The target is a WYL domain-containing protein from Hyphomicrobiales, or possibly one domain of it: MPSATYELFLAAMRGRRQIVCLYQGHRRELCPILLGRTGLEEKCLAYQFGGDTSAGRLPAAGEWKCLKLRDVRDAVLRDGPWRSGAAHSTAQTCMKMVEYDVNPASPYHPVFRL

The starting design is a 76-residue minibinder: GIEFLNPQGQKFTRQEVIEQFEYYESRAKSLKGVPESFIEYIREKKEESLKFGKLAYKAMKEIAKYLHEQLRKNQQ

Predicted starting complex, target first:
Amino acid sequence: MPSATYELFLAAMRGRRQIVCLYQGHRRELCPILLGRTGLEEKCLAYQFGGDTSAGRLPAAGEWKCLKLRDVRDAVLRDGPWRSGAAHSTAQTCMKMVEYDVNPASPYHPVFRL
Amino acid sequence: GIEFLNPQGQKFTRQEVIEQFEYYESRAKSLKGVPESFIEYIREKKEESLKFGKLAYKAMKEIAKYLHEQLRKNQQ
């Protein structure tokens, strides 16, 4: 069964809502963009537009983050602008099976386009 | 050797393919309304995919779609 975190991230994608969470000890403000897995490992490629990173300062233009959902803590949905960031300039390598993509023109062969 | 590629050209390891099909089989067994014939279909596609790696992603996608639809029905 998908994890509770997976289902919450999917709800955010469907509703175009933000996620606020702790990830590897840092508060993150995210819009999830891709959701899927590699084998048993649930993954999300998210656009981080607020909060901190393990590497320190978040760039003003935000940053794409590959999250292992098992490392996400205290995730909540939040209303606010949907922030998808700039188009990803390289092929994603976060997950090998893309189950959901918010982009209707997804090049990643997702199971579902949201 | 047998290569297990997704449509972006990324390679699954053999273990990742096994884990992903076993995950789907386990999920199918825990959902209400999934017939035994579909559980057997998952097992057959796992064996087929381990033998003919180019079929793996399509099989995973079909199975994931079915199981997602069954989960939504069970949540209504």

The site includes the target's N-terminal Met1 and Pro2, nearby helical residues such as Arg14, the stretch from Arg37 to Leu40, a strand from Lys96 to Tyr100, and a loop from Pro107 to Phe112. The binder meets it with an N-terminal loop and helices 1 and 3. All structures and outcomes here come from computation, with no experimental test behind them. Each round mutates the best design so far, called the incumbent, and is compared with it.

Round 1. What does Phe4Tyr/Lys54Pro/Lys65His do? Binder Phe4 and Lys54 have no steady contact with the target, while Lys65 rests against target Val111 and Phe112.

Result: Predicted binding is improved, and this variant becomes the incumbent. His65 keeps both contacts, and Tyr4 and Pro54 make no lasting ones. Binder His68 now reaches target Tyr6, and binder Glu69 reaches target Phe112. Helix 3 may sit more snugly, though no single mutation can take the credit.

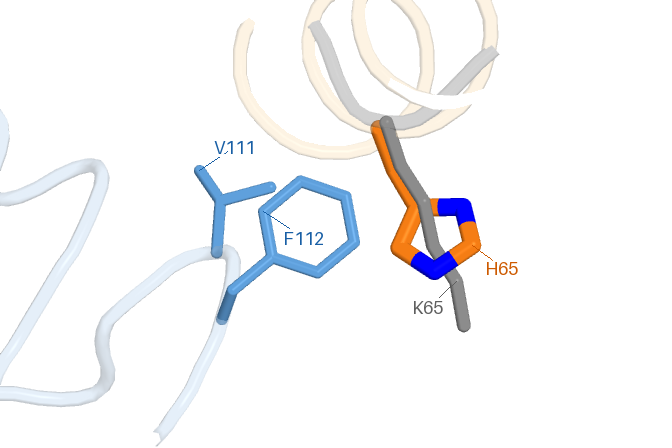
Lys65His beside target Val111 and Phe112, with the old side chain gray, the new one orange and target residues blue. Throughout, dashed lines are the polar contacts of just the one model drawn; a bond that most other predictions lack is treated as absent in the text.

Round 2. How does Tyr23Ala/Ala64Arg/His65Phe fare? Binder Tyr23 lies against target Met1, Arg37 and Leu40 and hydrogen-bonds to Arg37. Ala64 touches target Val111, and His65 touches Val111 and Phe112.

Result: The combination is predicted to be severely damaging. Ala23 only grazes target Leu40, and neighboring helix 1 contacts disappear. Arg64 forms a salt bridge with target Glu99 but approaches the like-charged Arg37, and both it and Phe65 touch Phe112 without Val111. Losing the tyrosine and crowding a small position could both contribute.

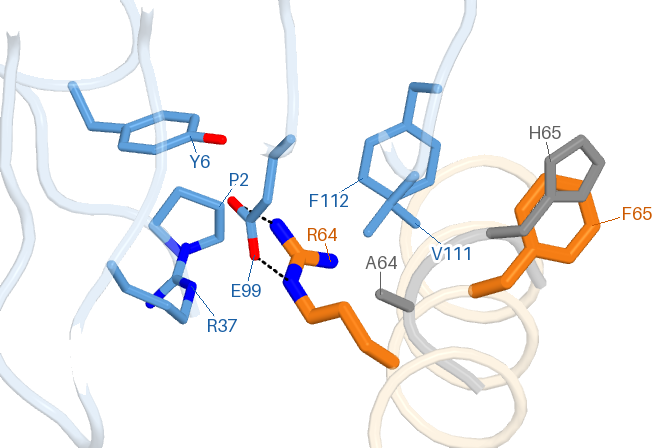
Ala64Arg and His65Phe with target Arg37, Glu99, Val111 and Phe112.

Round 3. Binder Arg27, in helix 1, lies against target Met1 and Pro2. What follows from Arg27Phe?

Result: The mutation is predicted to strengthen binding and joins the incumbent. Phe27 has the same partners, and an aromatic ring probably suits their nonpolar side chains better than a charged group does. Binder Ser30 gains contact with target Met1 as binder Leu71 loses it, and binder Glu19 picks up target Gly39.

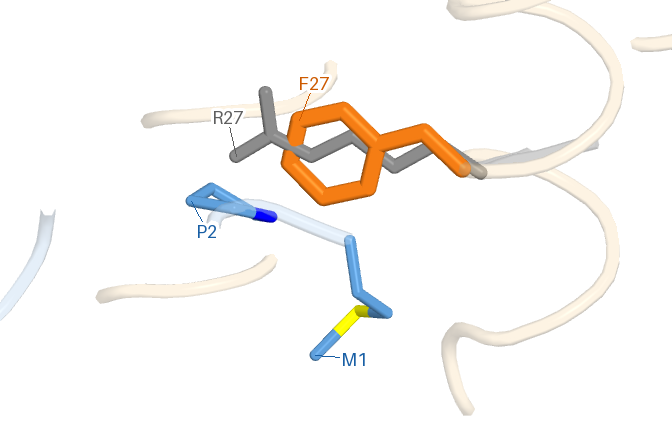
Arg27Phe beside target Met1 and Pro2.

Round 4. What about Glu16Ser/Ala64Arg/Arg72Thr? Binder Glu16 touches target Thr38 and forms a salt bridge with Lys96. Ala64 meets target Val111, and Arg72 sits near the like-charged target Arg14.

Result: Predicted affinity is far lower, and the binder adopts a different pose. Ser16 and Thr72 have no steady contacts, while Arg64 lands against another positive residue, target Arg113. Both variants containing Ala64Arg fare badly, which casts suspicion on it without isolating it.

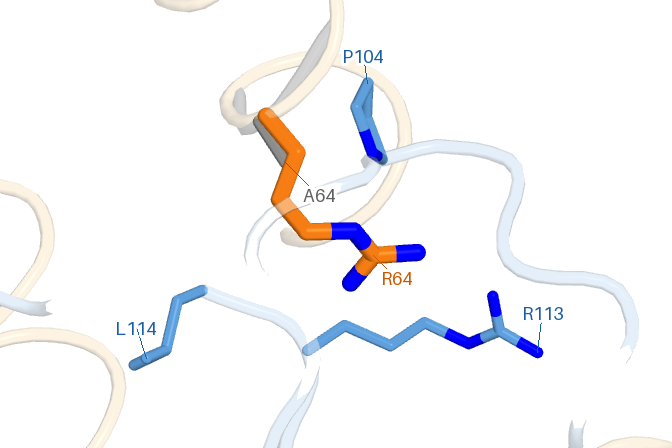
Ala64Arg with target Pro104, Arg113 and Leu114, the incumbent superimposed on the variant's pose.

Round 5. Binder Arg72 faces the positive charge of target Arg14. How does the reversal Arg72Glu compare?

Result: Predicted binding is essentially unchanged, so the incumbent stays. Glu72 does form a salt bridge with target Arg14. Near the end of the helix, water may screen these charges enough that their sign matters little.

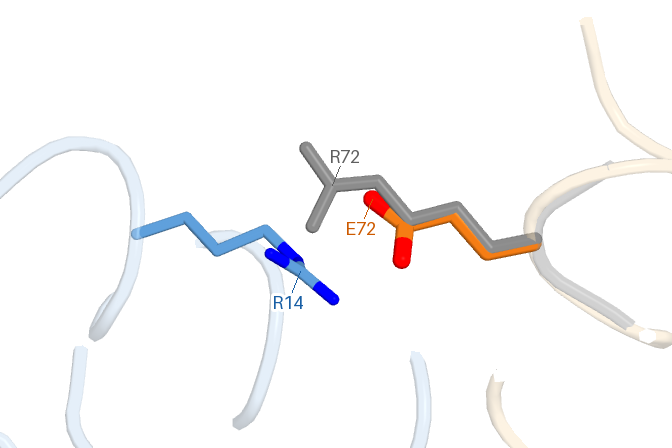
Arg72Glu beside target Arg14.

Round 6. What happens with Lys11Trp/Tyr23Asp/Leu31Trp? Binder Lys11 hydrogen-bonds through its backbone to target Lys96. Tyr23 contacts target Met1, Arg37 and Leu40, and Leu31 touches Met1.

Result: These mutations are predicted to weaken binding greatly. The variant cannot be placed reliably on the target, so there are no new contacts to interpret. As in round 2, the Tyr23 ring is gone, although either tryptophan could share the blame.

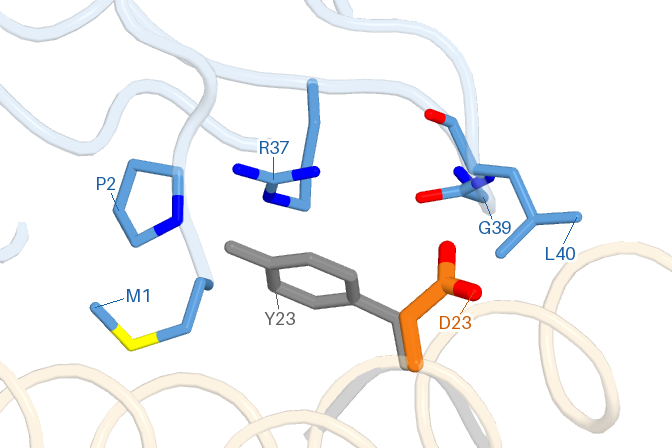
Tyr23Asp with target Met1, Arg37 and Leu40, the variant superimposed on the incumbent's pose.

Round 7. What does Arg72Val make of the binder position next to target Arg14?

Result: It is predicted to be tolerated, with no real gain. Val72 merely brushes target Arg14. Positive, negative and nonpolar side chains perform alike here, suggesting that the position contributes little.

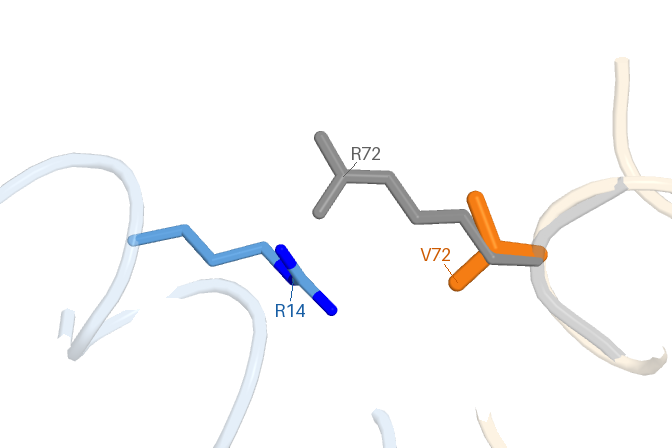
Arg72Val beside target Arg14.

Round 8. Near the binder's C-terminus, Gln75 makes glancing contact with target Glu7. What is the effect of Gln75Arg?

Result: Predicted affinity stays about level. Arg75 forms a salt bridge with target Glu7, but pairing charges on a presumably mobile helix end may bring little net benefit.

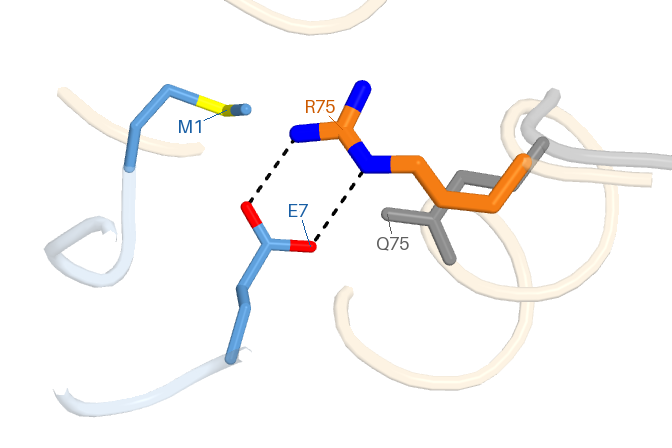
Gln75Arg with target Met1 and Glu7.

Round 9. Binder Gln8, in the N-terminal loop, rests on target Tyr108 and hydrogen-bonds to its backbone. How does Gln8Leu do?

Result: The swap is predicted to be neutral. Leu8 gives up the hydrogen bond but touches both target Tyr108 and His109, perhaps an even trade.

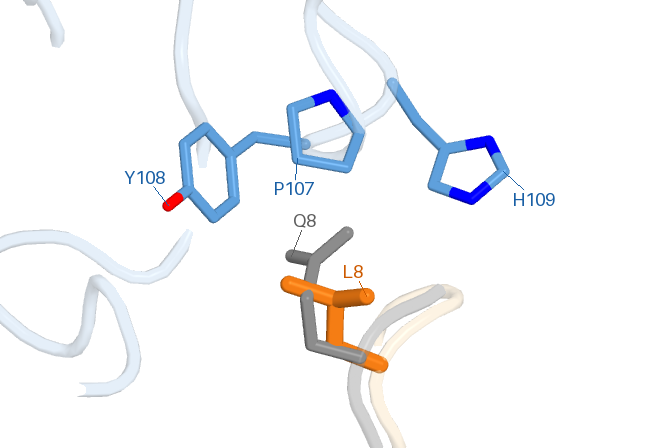
Gln8Leu with target Pro107, Tyr108 and His109.

Round 10. Binder Glu19, in helix 1, lies across target Gly39 and Leu40. What comes of Glu19Arg?

Result: This single mutation is predicted to weaken binding sharply. The pose changes, leaving Arg19 without a steady partner. A long, positive side chain may be unwelcome on a face that also carries target Arg37 and Lys96, though the contacts do not show this directly.

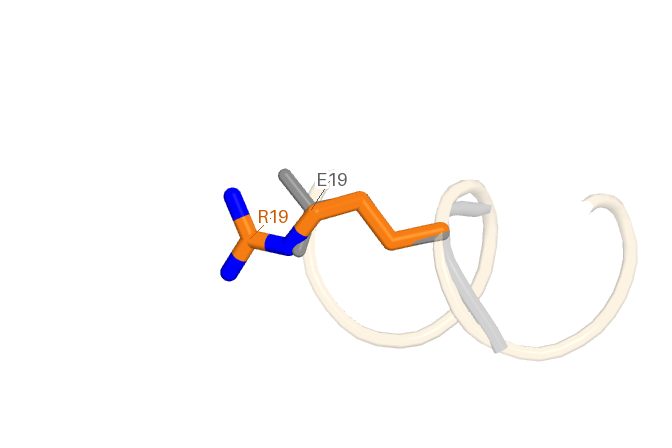
Glu19Arg with the incumbent superimposed on the variant's pose and no target residue close enough to draw.

Round 11. Binder Tyr57, in helix 3, leans on target Met97. What does removing its hydroxyl with Tyr57Phe do?

Result: Predicted binding is much the same. Phe57 keeps the contact with target Met97, so the ring appears to be sufficient.

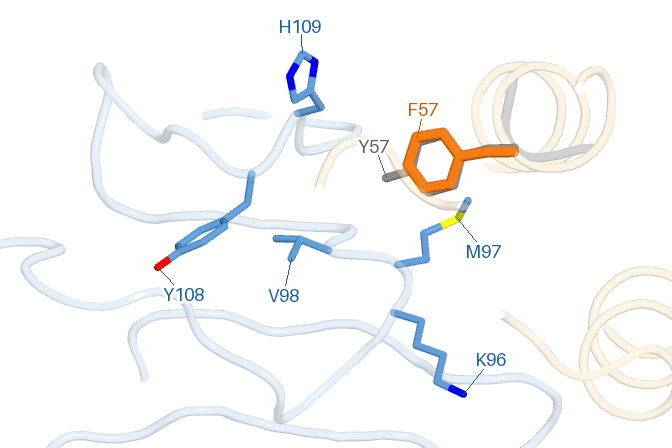
Tyr57Phe with target Met97, Tyr108 and His109.

Round 12. How does Gln8Tyr fare, where the binder's glutamine touches target Tyr108 and bonds to its backbone?

Result: It is predicted to be tolerated, without advantage. Tyr8 stays against target Tyr108 and hydrogen-bonds to Gln92 instead. Binder Gln10 also bonds to the backbone of target Gln92, and binder Glu16 lies closer against target Lys96. This part of the loop seems to have several equivalent arrangements.

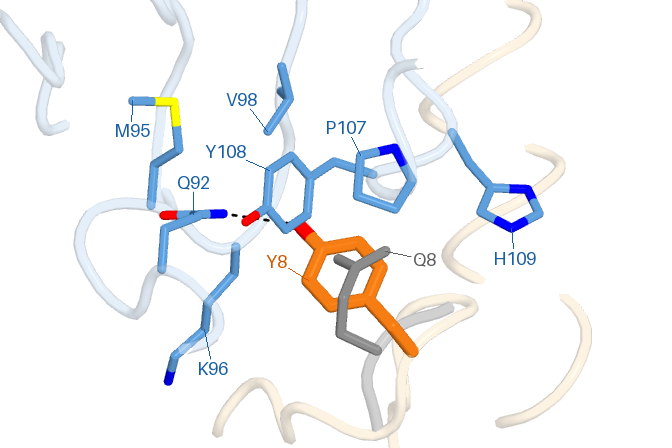
Gln8Tyr with target Gln92, Tyr108 and His109.

Round 13. What about Glu19Met/Gln20Met/Glu69Arg? Binder Glu19 touches target Gly39 and Leu40. Gln20 lies against target Arg37 and Gly39 and hydrogen-bonds to the Gly39 backbone, while Glu69 touches target Phe112.

Result: Predicted affinity is about the same. Met19 keeps target Leu40, Met20 trades the hydrogen bond for contact with Met97, and Arg69 keeps Phe112. Binder Arg72 gains polar links to target Glu7 and Tyr100, and binder Gln75 to Glu7. Gains could be masking losses, but position 19 apparently does not require a negative charge.

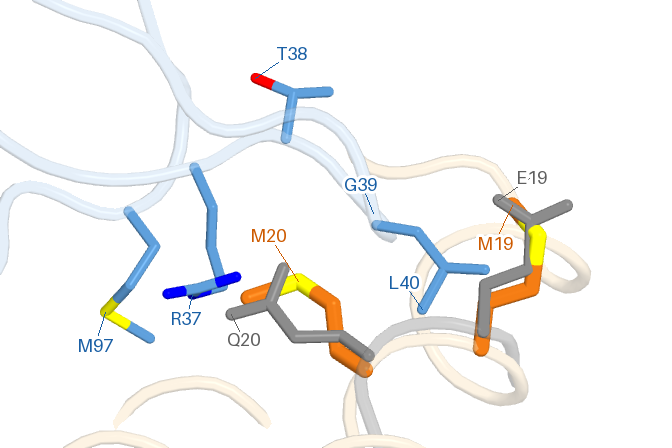
Gln20Met and Glu19Met with target Arg37, Gly39, Leu40 and Met97.

Round 14. Binder Phe12, in the loop before helix 1, rests against target Lys96. What does Phe12Ala do?

Result: It is predicted to be highly damaging. The binder moves to another pose, with Ala12 beside target Phe112. The ring probably covers the hydrocarbon stem of target Lys96, and it may also brace the binder's own loop.

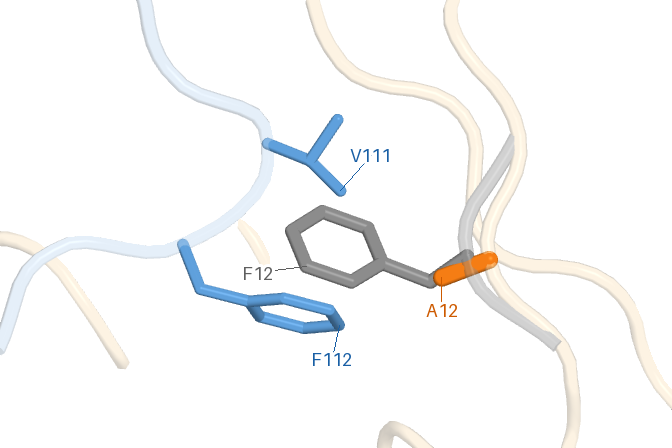
Phe12Ala with target Val111 and Phe112, the incumbent superimposed on the variant's pose.

Round 15. How does Lys11Glu/Gln20Ser/His68Ile compare? Binder Lys11 bonds through its backbone to target Lys96, and Gln20 contacts target Arg37 and Gly39. His68 sits among target Tyr6, Tyr100 and Phe112, hydrogen-bonding to Tyr100.

Result: Predicted binding is reduced. Glu11 preserves the backbone bond, but Ser20 hardly reaches target Gly39, and Ile68 loses target Tyr6 and the bond to Tyr100. These losses plausibly outweigh a new hydrogen bond from binder Glu19 to the backbone of target Leu40.

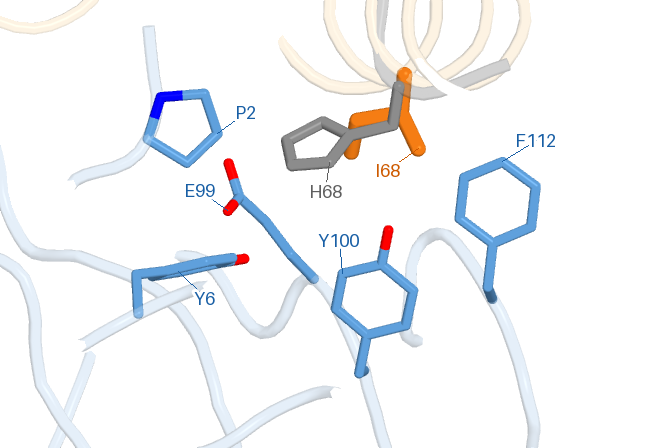
His68Ile with target Tyr6, Tyr100 and Phe112.

Round 16. What follows from Pro7Ala/Gln10Leu/Glu16Asp? Binder Pro7 touches target His109, and Gln10 skims target Gln92, Thr93, Met95 and Lys96. Glu16 touches target Thr38 and pairs with Lys96.

Result: Predicted binding is effectively unchanged. Ala7 keeps target His109, Leu10 settles against Thr93 and Lys96, and Asp16 keeps Thr38 but loses the salt bridge. The leucine's contacts, with new hydrogen bonds from binder Gln8 to target Gln92, may make up the difference.

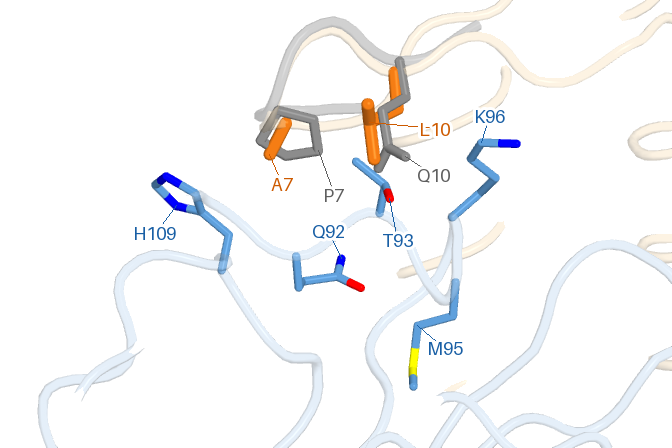
Gln10Leu and Pro7Ala with target Thr93, Lys96 and His109.

Round 17. What is the effect of Gln20Glu/Met60Ile/His65Phe? Binder Gln20 contacts target Arg37 and Gly39, Met60 touches target Met97, and His65 touches target Val111 and Phe112.

Result: Predicted affinity is lower. All three replacements keep these partners, and Glu20 adds a salt bridge with target Arg37. However, binder Tyr23 loses its hydrogen bond to that arginine. Glu20 may be competing for it, but the other mutations cannot be cleared.

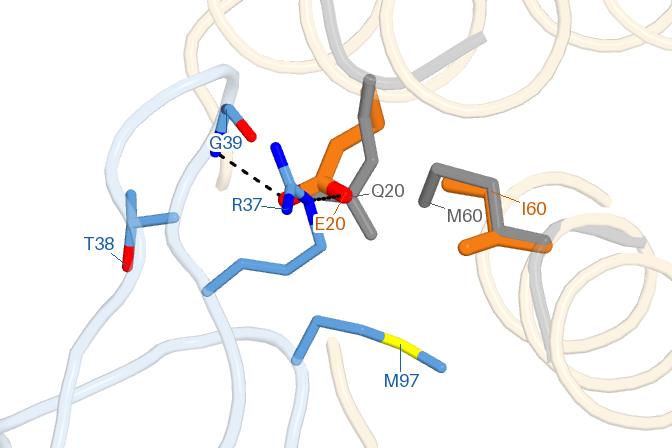
Gln20Glu and Met60Ile with target Arg37, Gly39 and Met97.

Round 18. Binder Met60 meets target Met97. How does Met60Phe fare?

Result: The mutation is predicted to be tolerated, and the incumbent remains. Phe60 also rests on target Met97, suggesting that either nonpolar side chain covers it adequately.

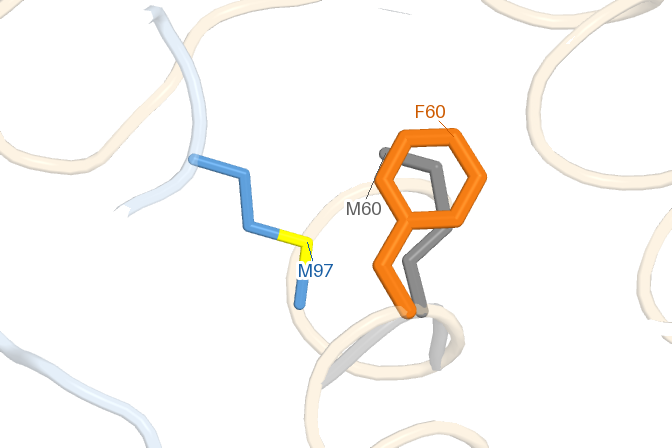
Met60Phe beside target Met97.

Round 19. What does Gln20Asp/Lys61Val/His68Leu do? Binder Gln20 contacts target Arg37 and Gly39. Lys61 touches target Val111 and hydrogen-bonds to the His109 backbone, while His68 touches target Tyr6 and Phe112 and bonds to Tyr100.

Result: Predicted binding is greatly reduced. Asp20 pairs with target Arg37 and keeps the Gly39 backbone bond, but binder Tyr23 again loses its bond to the arginine. Val61 retains only target Val111, Leu68 retains only Phe112, and binder Glu69 leaves Phe112. Both helices probably lose some grip.

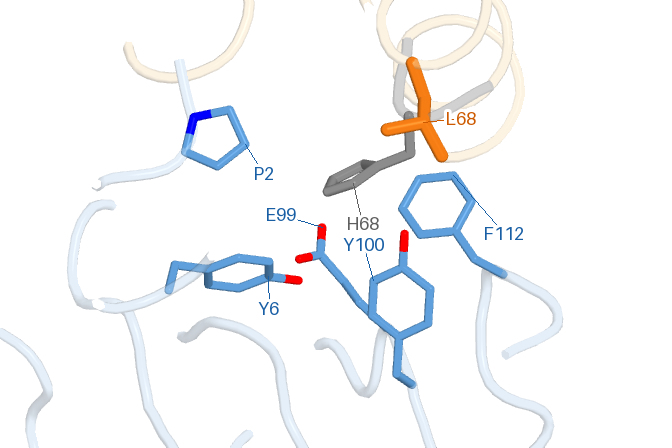
His68Leu with target Tyr6, Tyr100 and Phe112.

The best design overall is the round 3 incumbent, Phe4Tyr/Arg27Phe/Lys54Pro/Lys65His. It has a confidently modelled interface and is predicted to bind far better than the starting design.

Its sequence is: GIEYLNPQGQKFTRQEVIEQFEYYESFAKSLKGVPESFIEYIREKKEESLKFGPLAYKAMKEIAHYLHEQLRKNQQ

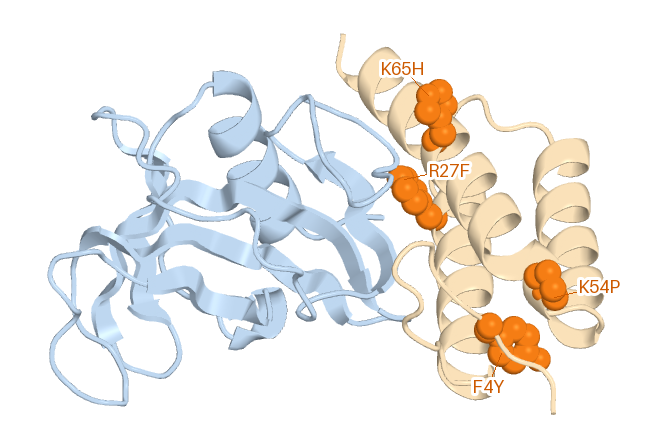
The final complex, with the target pale blue, the binder pale orange and side chains that differ from the start as orange spheres.

For this target, the predictions favor aromatic side chains at binder position 27, over target Met1 and Pro2, and at position 12, against target Lys96. Both are supported by single mutations. Evidence from combined mutations also favors Tyr23 bonded to target Arg37, a small residue at 64 beside target Val111, and His68 among the target's aromatic rings. His65 belongs to an improved combination, and Lys61 is worth keeping for its reach to the target backbone. Binder position 20 does best with a long, uncharged side chain such as glutamine or methionine, while 57 and 60 accept similar, largely nonpolar residues against target Met97.

The predictions argue against arginine at binder position 19 and alanine at 12. Less directly, they disfavor arginine at 64, an acid at 20, phenylalanine at 65, and replacing Tyr23 with a short residue or His68 with an aliphatic one. Binder positions 8, 72 and 75 are permissive, and added salt bridges at the end of helix 3 bring no predicted gain.